# Minibinder substitutions against an HTH arsR-type domain-containing protein

The target is an HTH arsR-type domain-containing protein.

Target sequence: MEPLLIYKALSNETRCQILSWLKNPENHFDEKPYLEQDLNFQVGVCVGDIQLKTGLAQSVISSYLLTMKKAGLLDSDRIGKWTYYRRNEKTIREFSEYVQNEL

Starting binder sequence: MTREEAEEKVAKNGDMSPYMKTLAYEEIDKRDSVSLEEYNQIAKEAEKANDEVQRFVNGEPSQ

In silico complex, binder last:
């Protein structure tokens, strides 16, 4: 867990919002198309759905998701042809403990 | 075709990502019926949008 990378990743309102949405994706995204592919939100949310919800340019969203992944806040998987992102709960838990104990 | 028939065609399309399906459903839901030409255009635009998003992330796995 690298706290400086986490501080940088979370120093942006949109990146915080993405993390929050991915906490309960069923409240923010439509799961029906995932179920139709024999998937569900356990694999994460595809990049296109995240981009659609933010309304930001594709390059911006890709850069944001990469920044959050490099900080360890997100994991990604490629399933078939497409990429899905989800929260890394281990990192988030470790960061919460770090904040409480060391800062 | 009817809206429902077009939606079923999207649901059974194994070459659409969840994002592509979301885009297609949104366009189909605006209409009472969808011609085959309209369906093909909706699918093509969804694929174009998805390709742009996926292109920015595809390079990571291939290193």
């Amino acid at each position: 867990m690298e706290p400086l990378l986490i501080y940088k990743a979370l120093s942006n309102e949109t990146r915080c919002q993405i993390l929050s949405w991915l906490k309960n994706p069923e409240n923010h995204f439509d799961e029906k198309p995932y179920l139709e592919q024999d998937l569900n939100f356990q694999v994460g949310v595809c990049v296109g759905d995240i981009q659609l919800k933010t309304g930001l340019a594709q390059s911006v969203i890709s850069s944001y998701l990469l920044t959050m992944k490099k900080a360890g806040l997100l994991d990604s998987d490629r399933i078939g042809k497409w990429t899905y992102y989800r929260r890394n709960e281990k990192t988030i838990r470790e960061f919460s403990e770090y904040v409480q104990n060391e800062l | 075709m009817t809206r429902e028939e077009a939606e079923e065609k999207v649901a059974k399309n194994g070459d659409m990502s969840p994002y592509m399906k979301t885009l297609a459903y949104e366009e189909i839901d605006k209409r009472d019926s969808v011609s085959l030409e309209e369906y093909n255009q909706i699918a093509k635009e969804a694929e174009k949008a998805n390709d742009e998003v996926q292109r920015f992330v595809n390079g990571e796995p291939s290193q």

All structures and binding effects described here are computed predictions, not measurements.

## A11→R

The starting binder is our first template. Its A11, in helix 1, rests against target E36. What does arginine do here?

Prediction: Affinity is lower, and the variant has no reliable pose. Despite the complementary charge, arginine may be too long for this spot.

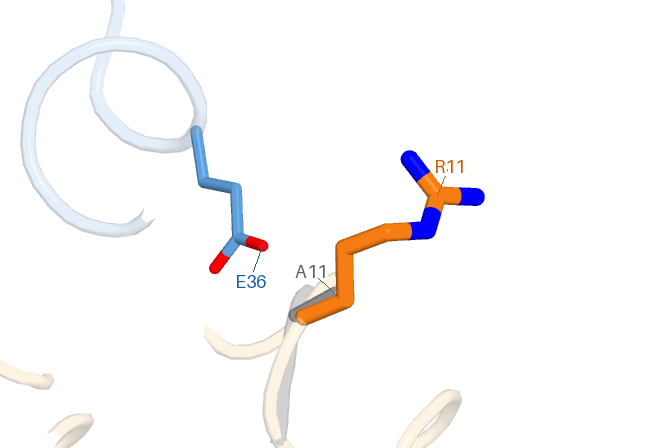
A11→R near target E36, with the old side chain gray, the new one orange and the target's residues blue. These views use one predicted model apiece and draw its polar contacts as dashes; a bond that most other predictions lack is treated as absent in the text.

## M16→F and Q54→E

Binder loop residue M16 makes a backbone hydrogen bond to target Q37. In helix 3, Q54 touches target W82 and hydrogen-bonds to T83. What if they become phenylalanine and glutamate?

Prediction: The modelled interface deteriorates. The binder's placement is uncertain, and this pair alone cannot show which substitution is responsible.

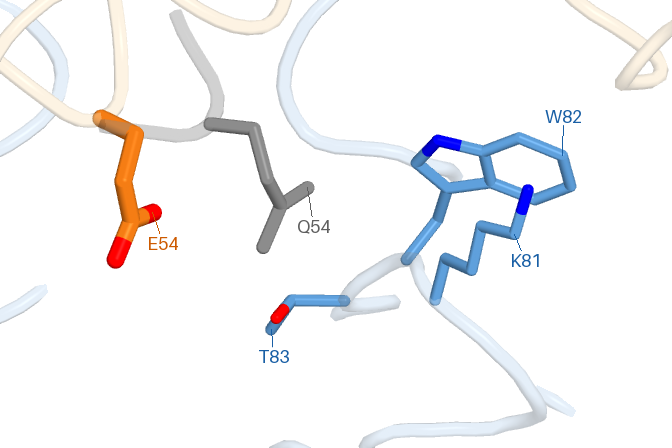
Q54→E overlaid on the template's pose, with target K81, W82 and T83.

## V57→E

Binder V57, in helix 3, grazes target V47, S62, T83 and Y85. How does glutamate fare there?

Prediction: Affinity is lower, with no dependable pose. A charge beside the target's nonpolar V47 may be costly to bury.

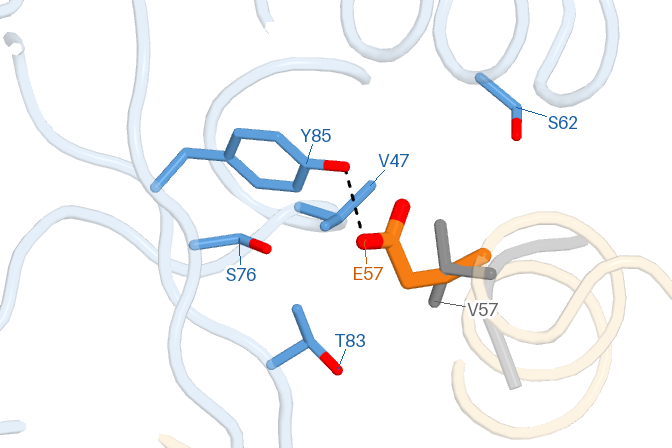
V57→E among target V47, S62, T83 and Y85.

## T22→R and V57→T

Binder T22, in helix 2, brushes target P33, D49 and L52. What if it becomes arginine while V57, near target V47, becomes threonine?

Prediction: The modelled interface deteriorates, and no clear arrangement emerges. Crowding at position 22 or added polarity at 57 could contribute.

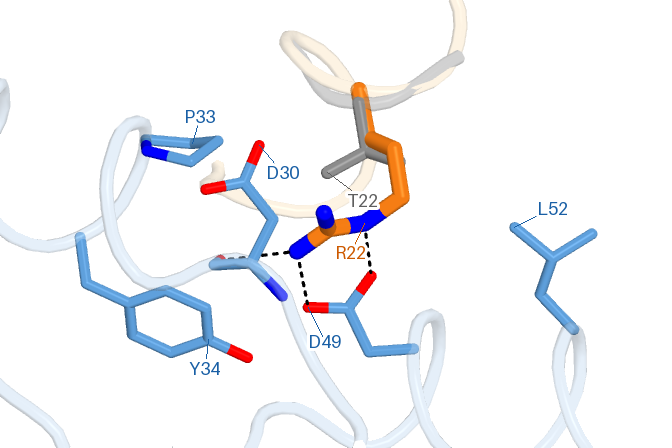
T22→R near target P33, Y34, D49 and L52.

## M16→R and E52→D

Binder M16 bonds through its backbone to target Q37, and E52 in helix 3 lies against target Q58. What follows from arginine and the shorter aspartate?

Prediction: Affinity is much lower. Without a trustworthy pose, the contacts cannot explain why.

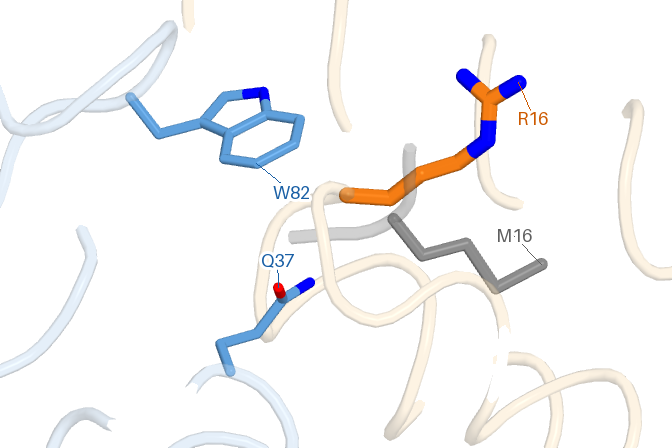
M16→R overlaid on the template's pose, with target Q37 and W82.

## Y25→W and N50→Q

Binder Y25, in helix 2, meets target K32 and hydrogen-bonds to E36, while N50 in helix 3 skims target W82. How do the larger tryptophan and glutamine compare?

Prediction: The modelled interface deteriorates sharply, leaving the pose unresolved. Losing the tyrosine hydroxyl may matter, though neither substitution is tested alone.

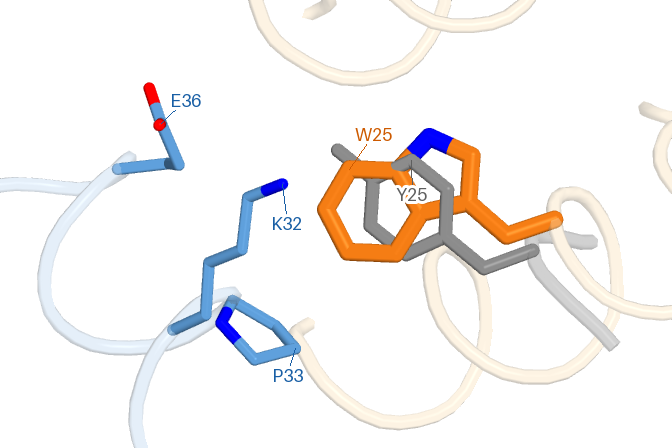
Y25→W beside target K32, P33 and E36.

## S17→M

Binder loop residue S17 sits against target W82. What does methionine do beside that aromatic ring?

Prediction: Affinity is far lower, and the binder cannot be placed with confidence. The loop may have room for only a small side chain.

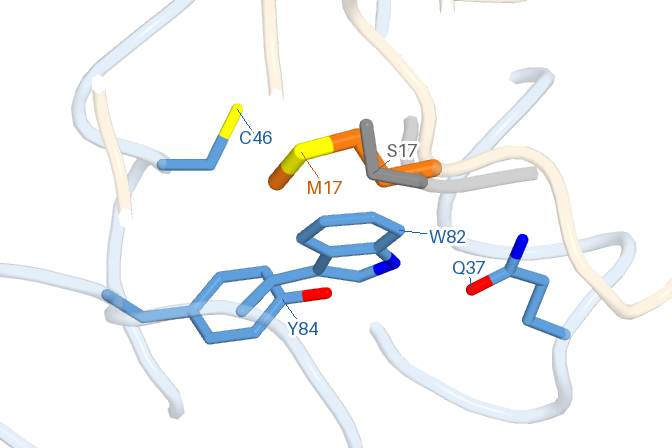
S17→M among target Q37, C46, W82 and Y84.

## F56→A and S62→N

Binder F56, in helix 3, contacts target Q58, S59 and S62. The binder's own S62, in its tail, has no stable partner. What happens with alanine and asparagine?

Prediction: The modelled interface improves greatly, and both substitutions enter the template. A56 retains contact with target Q58 and makes a backbone hydrogen bond to target S62, while binder N13 gains one to target Q37. Binder N62 stays free. A smaller residue at 56 may let the helix settle closer, though its effect is not isolated.

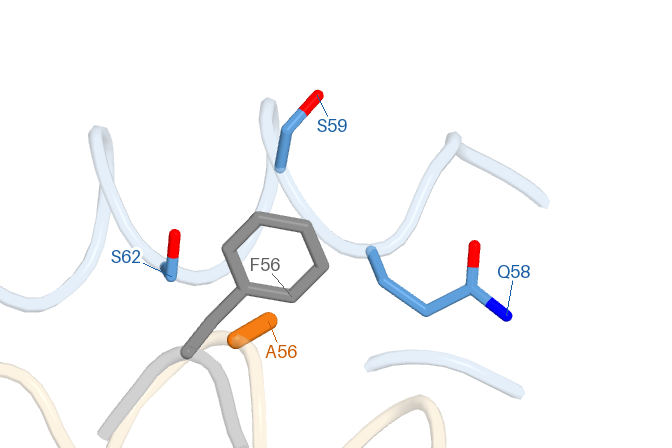
F56→A facing target Q58, S59 and S62.

## E52→Y

In the new template, binder E52 only grazes target Q58. What does tyrosine change?

Prediction: Affinity is much lower. Y52 does lie against target Q58, so its contacts leave the loss unexplained.

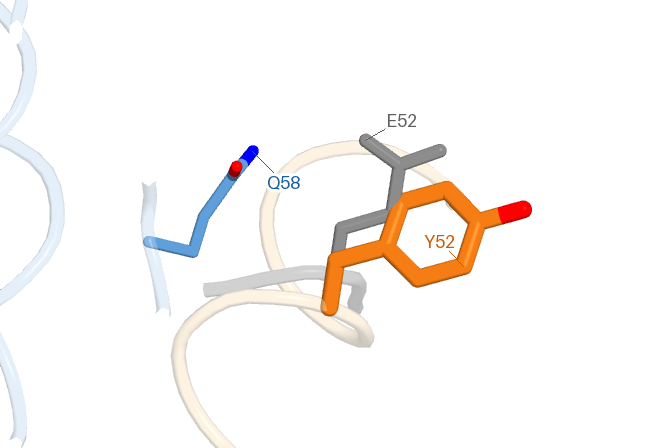
E52→Y beside target Q58.

## S17→R and E52→S

Binder S17 still touches target W82, and E52 lightly meets target Q58. What if they become arginine and serine?

Prediction: The modelled interface deteriorates severely, with no settled pose. As with methionine, bulk at 17 is a plausible cause, but position 52 may contribute.

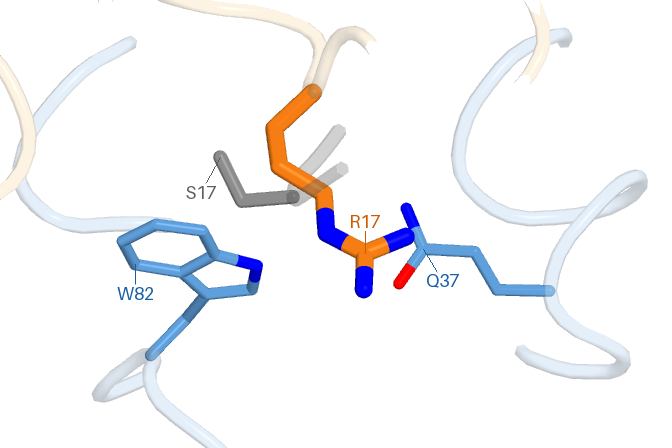
S17→R near target Q37 and W82.

## E26→R

Binder E26, in helix 2, makes no lasting target contact. What does reversing its charge do?

Prediction: Affinity is higher, and R26 joins the template. It just reaches target L52. So light a touch may not explain the gain, and a better charge match with the target's acidic residues could also help.

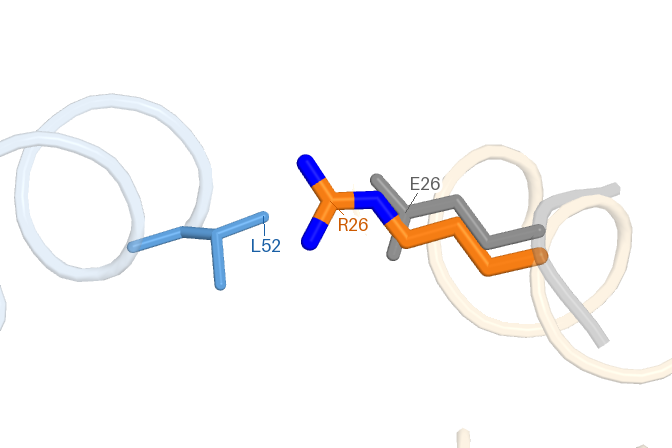
E26→R beside target L52.

## M16→I and Q54→R

Binder M16 keeps its backbone bond to target Q37, and Q54 engages target W82 and T83. How do isoleucine and arginine fare?

Prediction: Affinity is far lower, and the bound arrangement is uncertain. Branching at 16 could strain the loop, or arginine could disrupt the bonds to target T83.

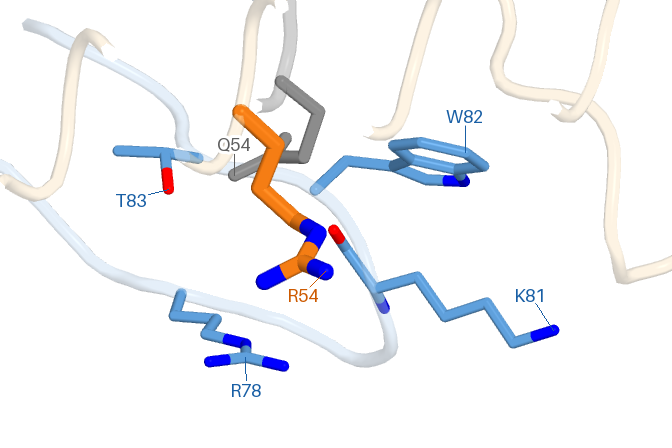
Q54→R among target R78, K81, W82 and T83.

## S33→N and A46→V

Neither binder S33, in a loop, nor A46, in helix 3, consistently meets the target. Do asparagine and valine make a difference?

Prediction: The modelled interface deteriorates markedly. Neither new residue engages the target, yet binder V53 loses contact with target G48. An indirect shift in helix packing is possible.

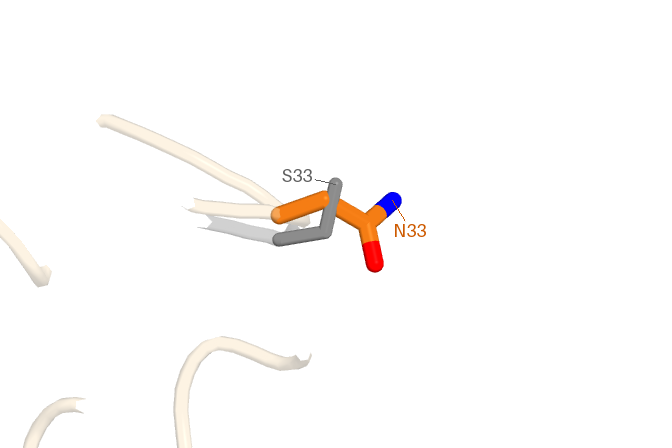
S33→N, with no target residue close enough to draw.

## V57→L and E60→F

Binder V57 now nestles against target V47 and S62. In the tail, E60 hydrogen-bonds to target S62 and touches L66. What do leucine and phenylalanine bring?

Prediction: Affinity is much lower. L57 keeps both neighbours and adds a backbone bond to target S62, binder D15 gains a salt bridge with target K81, and binder N50 meets target W82. However, F60 disengages, and binder Q54 loses its bond to the target's T83 backbone. These losses may outweigh the gains.

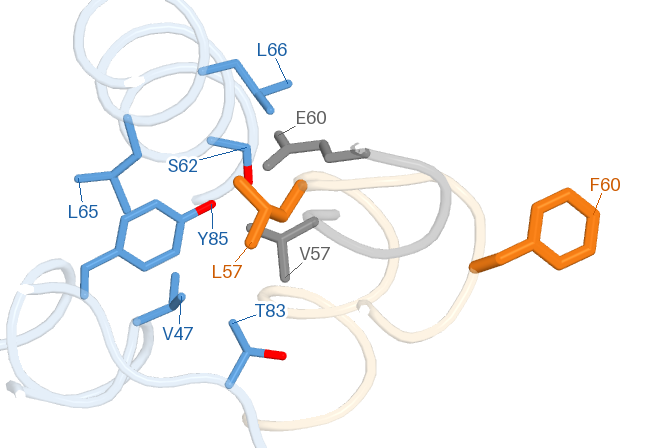
V57→L and E60→F near target V47, S62, L66 and T83.

## E52→D

In the current template, binder E52 touches and hydrogen-bonds to target Q58. What does aspartate do on its own?

Prediction: Affinity is essentially unchanged, and the template keeps E52. D52 retains the contact without the hydrogen bond, suggesting that this bond contributes little.

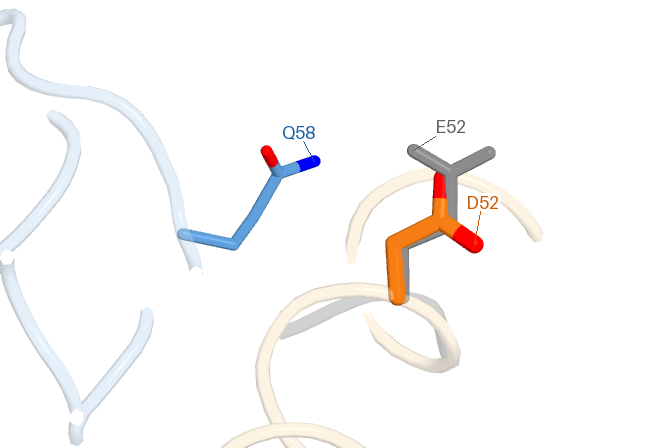
E52→D beside target Q58.

## P61→L

Binder P61, in the tail, has no regular target partner. What happens with leucine?

Prediction: The modelled interface holds about level, and the template stands. L61 also stays free, which may explain the tolerance, although binder V53 loses contact with target G48.

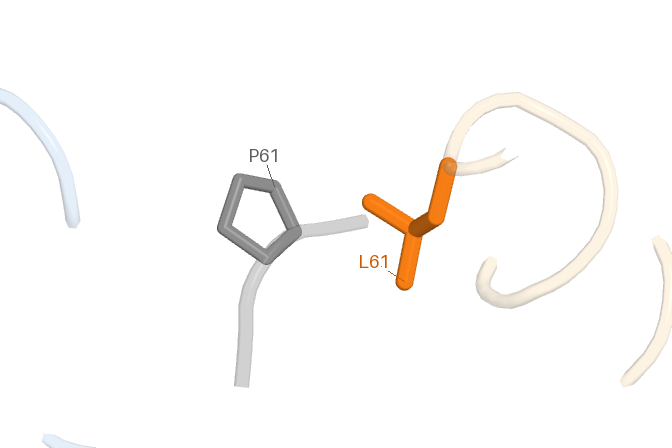
P61→L, with the old binder overlaid on the new pose and no target residue within drawing range.

## Q54→E and P61→G

Binder Q54 touches target W82 and hydrogen-bonds to both the backbone and side chain of T83, while binder P61 remains unengaged. What about glutamate and glycine?

Prediction: Affinity is higher, and both substitutions are carried forward. E54 preserves those interactions and also rests against target T83, while binder P18 gains contact with target C46. The negative charge may suit nearby target K81, or glycine may relax the tail. Q54→E fared worse alongside M16→F on the starting template, so context appears to matter.

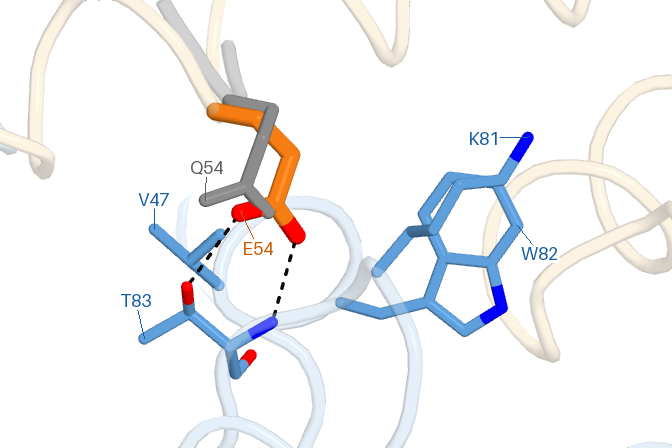
Q54→E among target V47, K81, W82 and T83.

## V53→I and V57→L

In helix 3, binder V53 contacts target V47, G48 and Q51, and V57 contacts target V47 and S62. What if each grows by one carbon?

Prediction: The modelled interface deteriorates. I53 keeps target V47 but trades G48 and Q51 for Q58, and L57 adds target T83. Binder E54 gains a salt bridge with target R78, while A56 loses target Q58. The extra bulk may displace the helix.

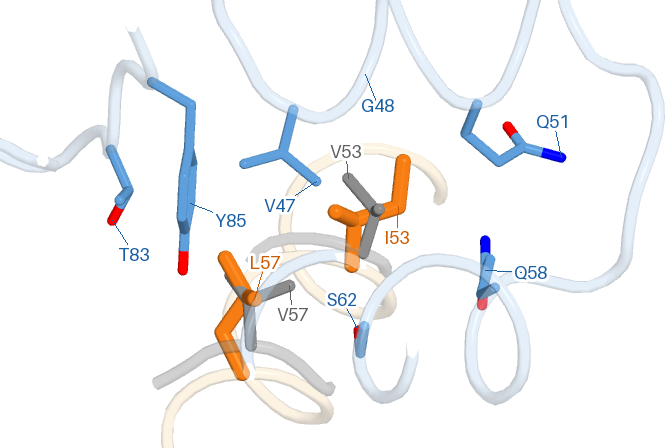
V53→I and V57→L near target V47, G48, Q51, Q58, S62 and T83.

## What does this target want from a binder?

The best design carries E26→R, Q54→E, F56→A, P61→G and S62→N. Its modelled interface is confident, and its predicted affinity is far higher than the starting binder's.

Final binder sequence: MTREEAEEKVAKNGDMSPYMKTLAYREIDKRDSVSLEEYNQIAKEAEKANDEVERAVNGEGNQ

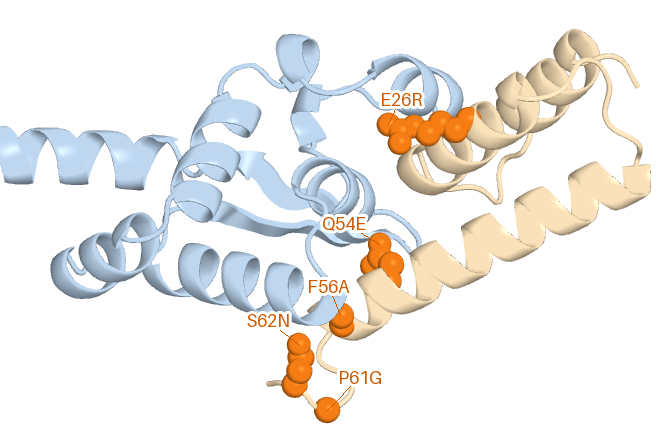
The final complex, with the target pale blue, the binder pale orange and the substituted side chains as orange spheres.

The predictions favor two contact regions. In the first, binder N13 and M16 make backbone bonds to target Q37, while the small A11 and S17 fit against target E36 and W82. Helix 2 sets P18 against target P33, Y34, C46 and Y84, and gathers Y19, L23 and the long R26 around target L52. Its positive K21 and hydrogen-bonding Y25 engage target E36.

In the second, helix 3, they favor compact side chains: valines at 53 and 57 against target V47, and alanine at 56 beside target Q58 and S62. Binder E54 and the following loop's N58 supply hydrogen bonds to target T83.

The predictions disfavor long side chains at binder positions 11 and 17, tyrosine at 52 and glutamate at 57. Paired substitutions also caution, less specifically, against enlarging the two valines, replacing M16, Y25 or E60, or placing arginine at 22 or 54. Even substitutions away from the interface, such as S33→N with A46→V, can sharply lower predicted affinity.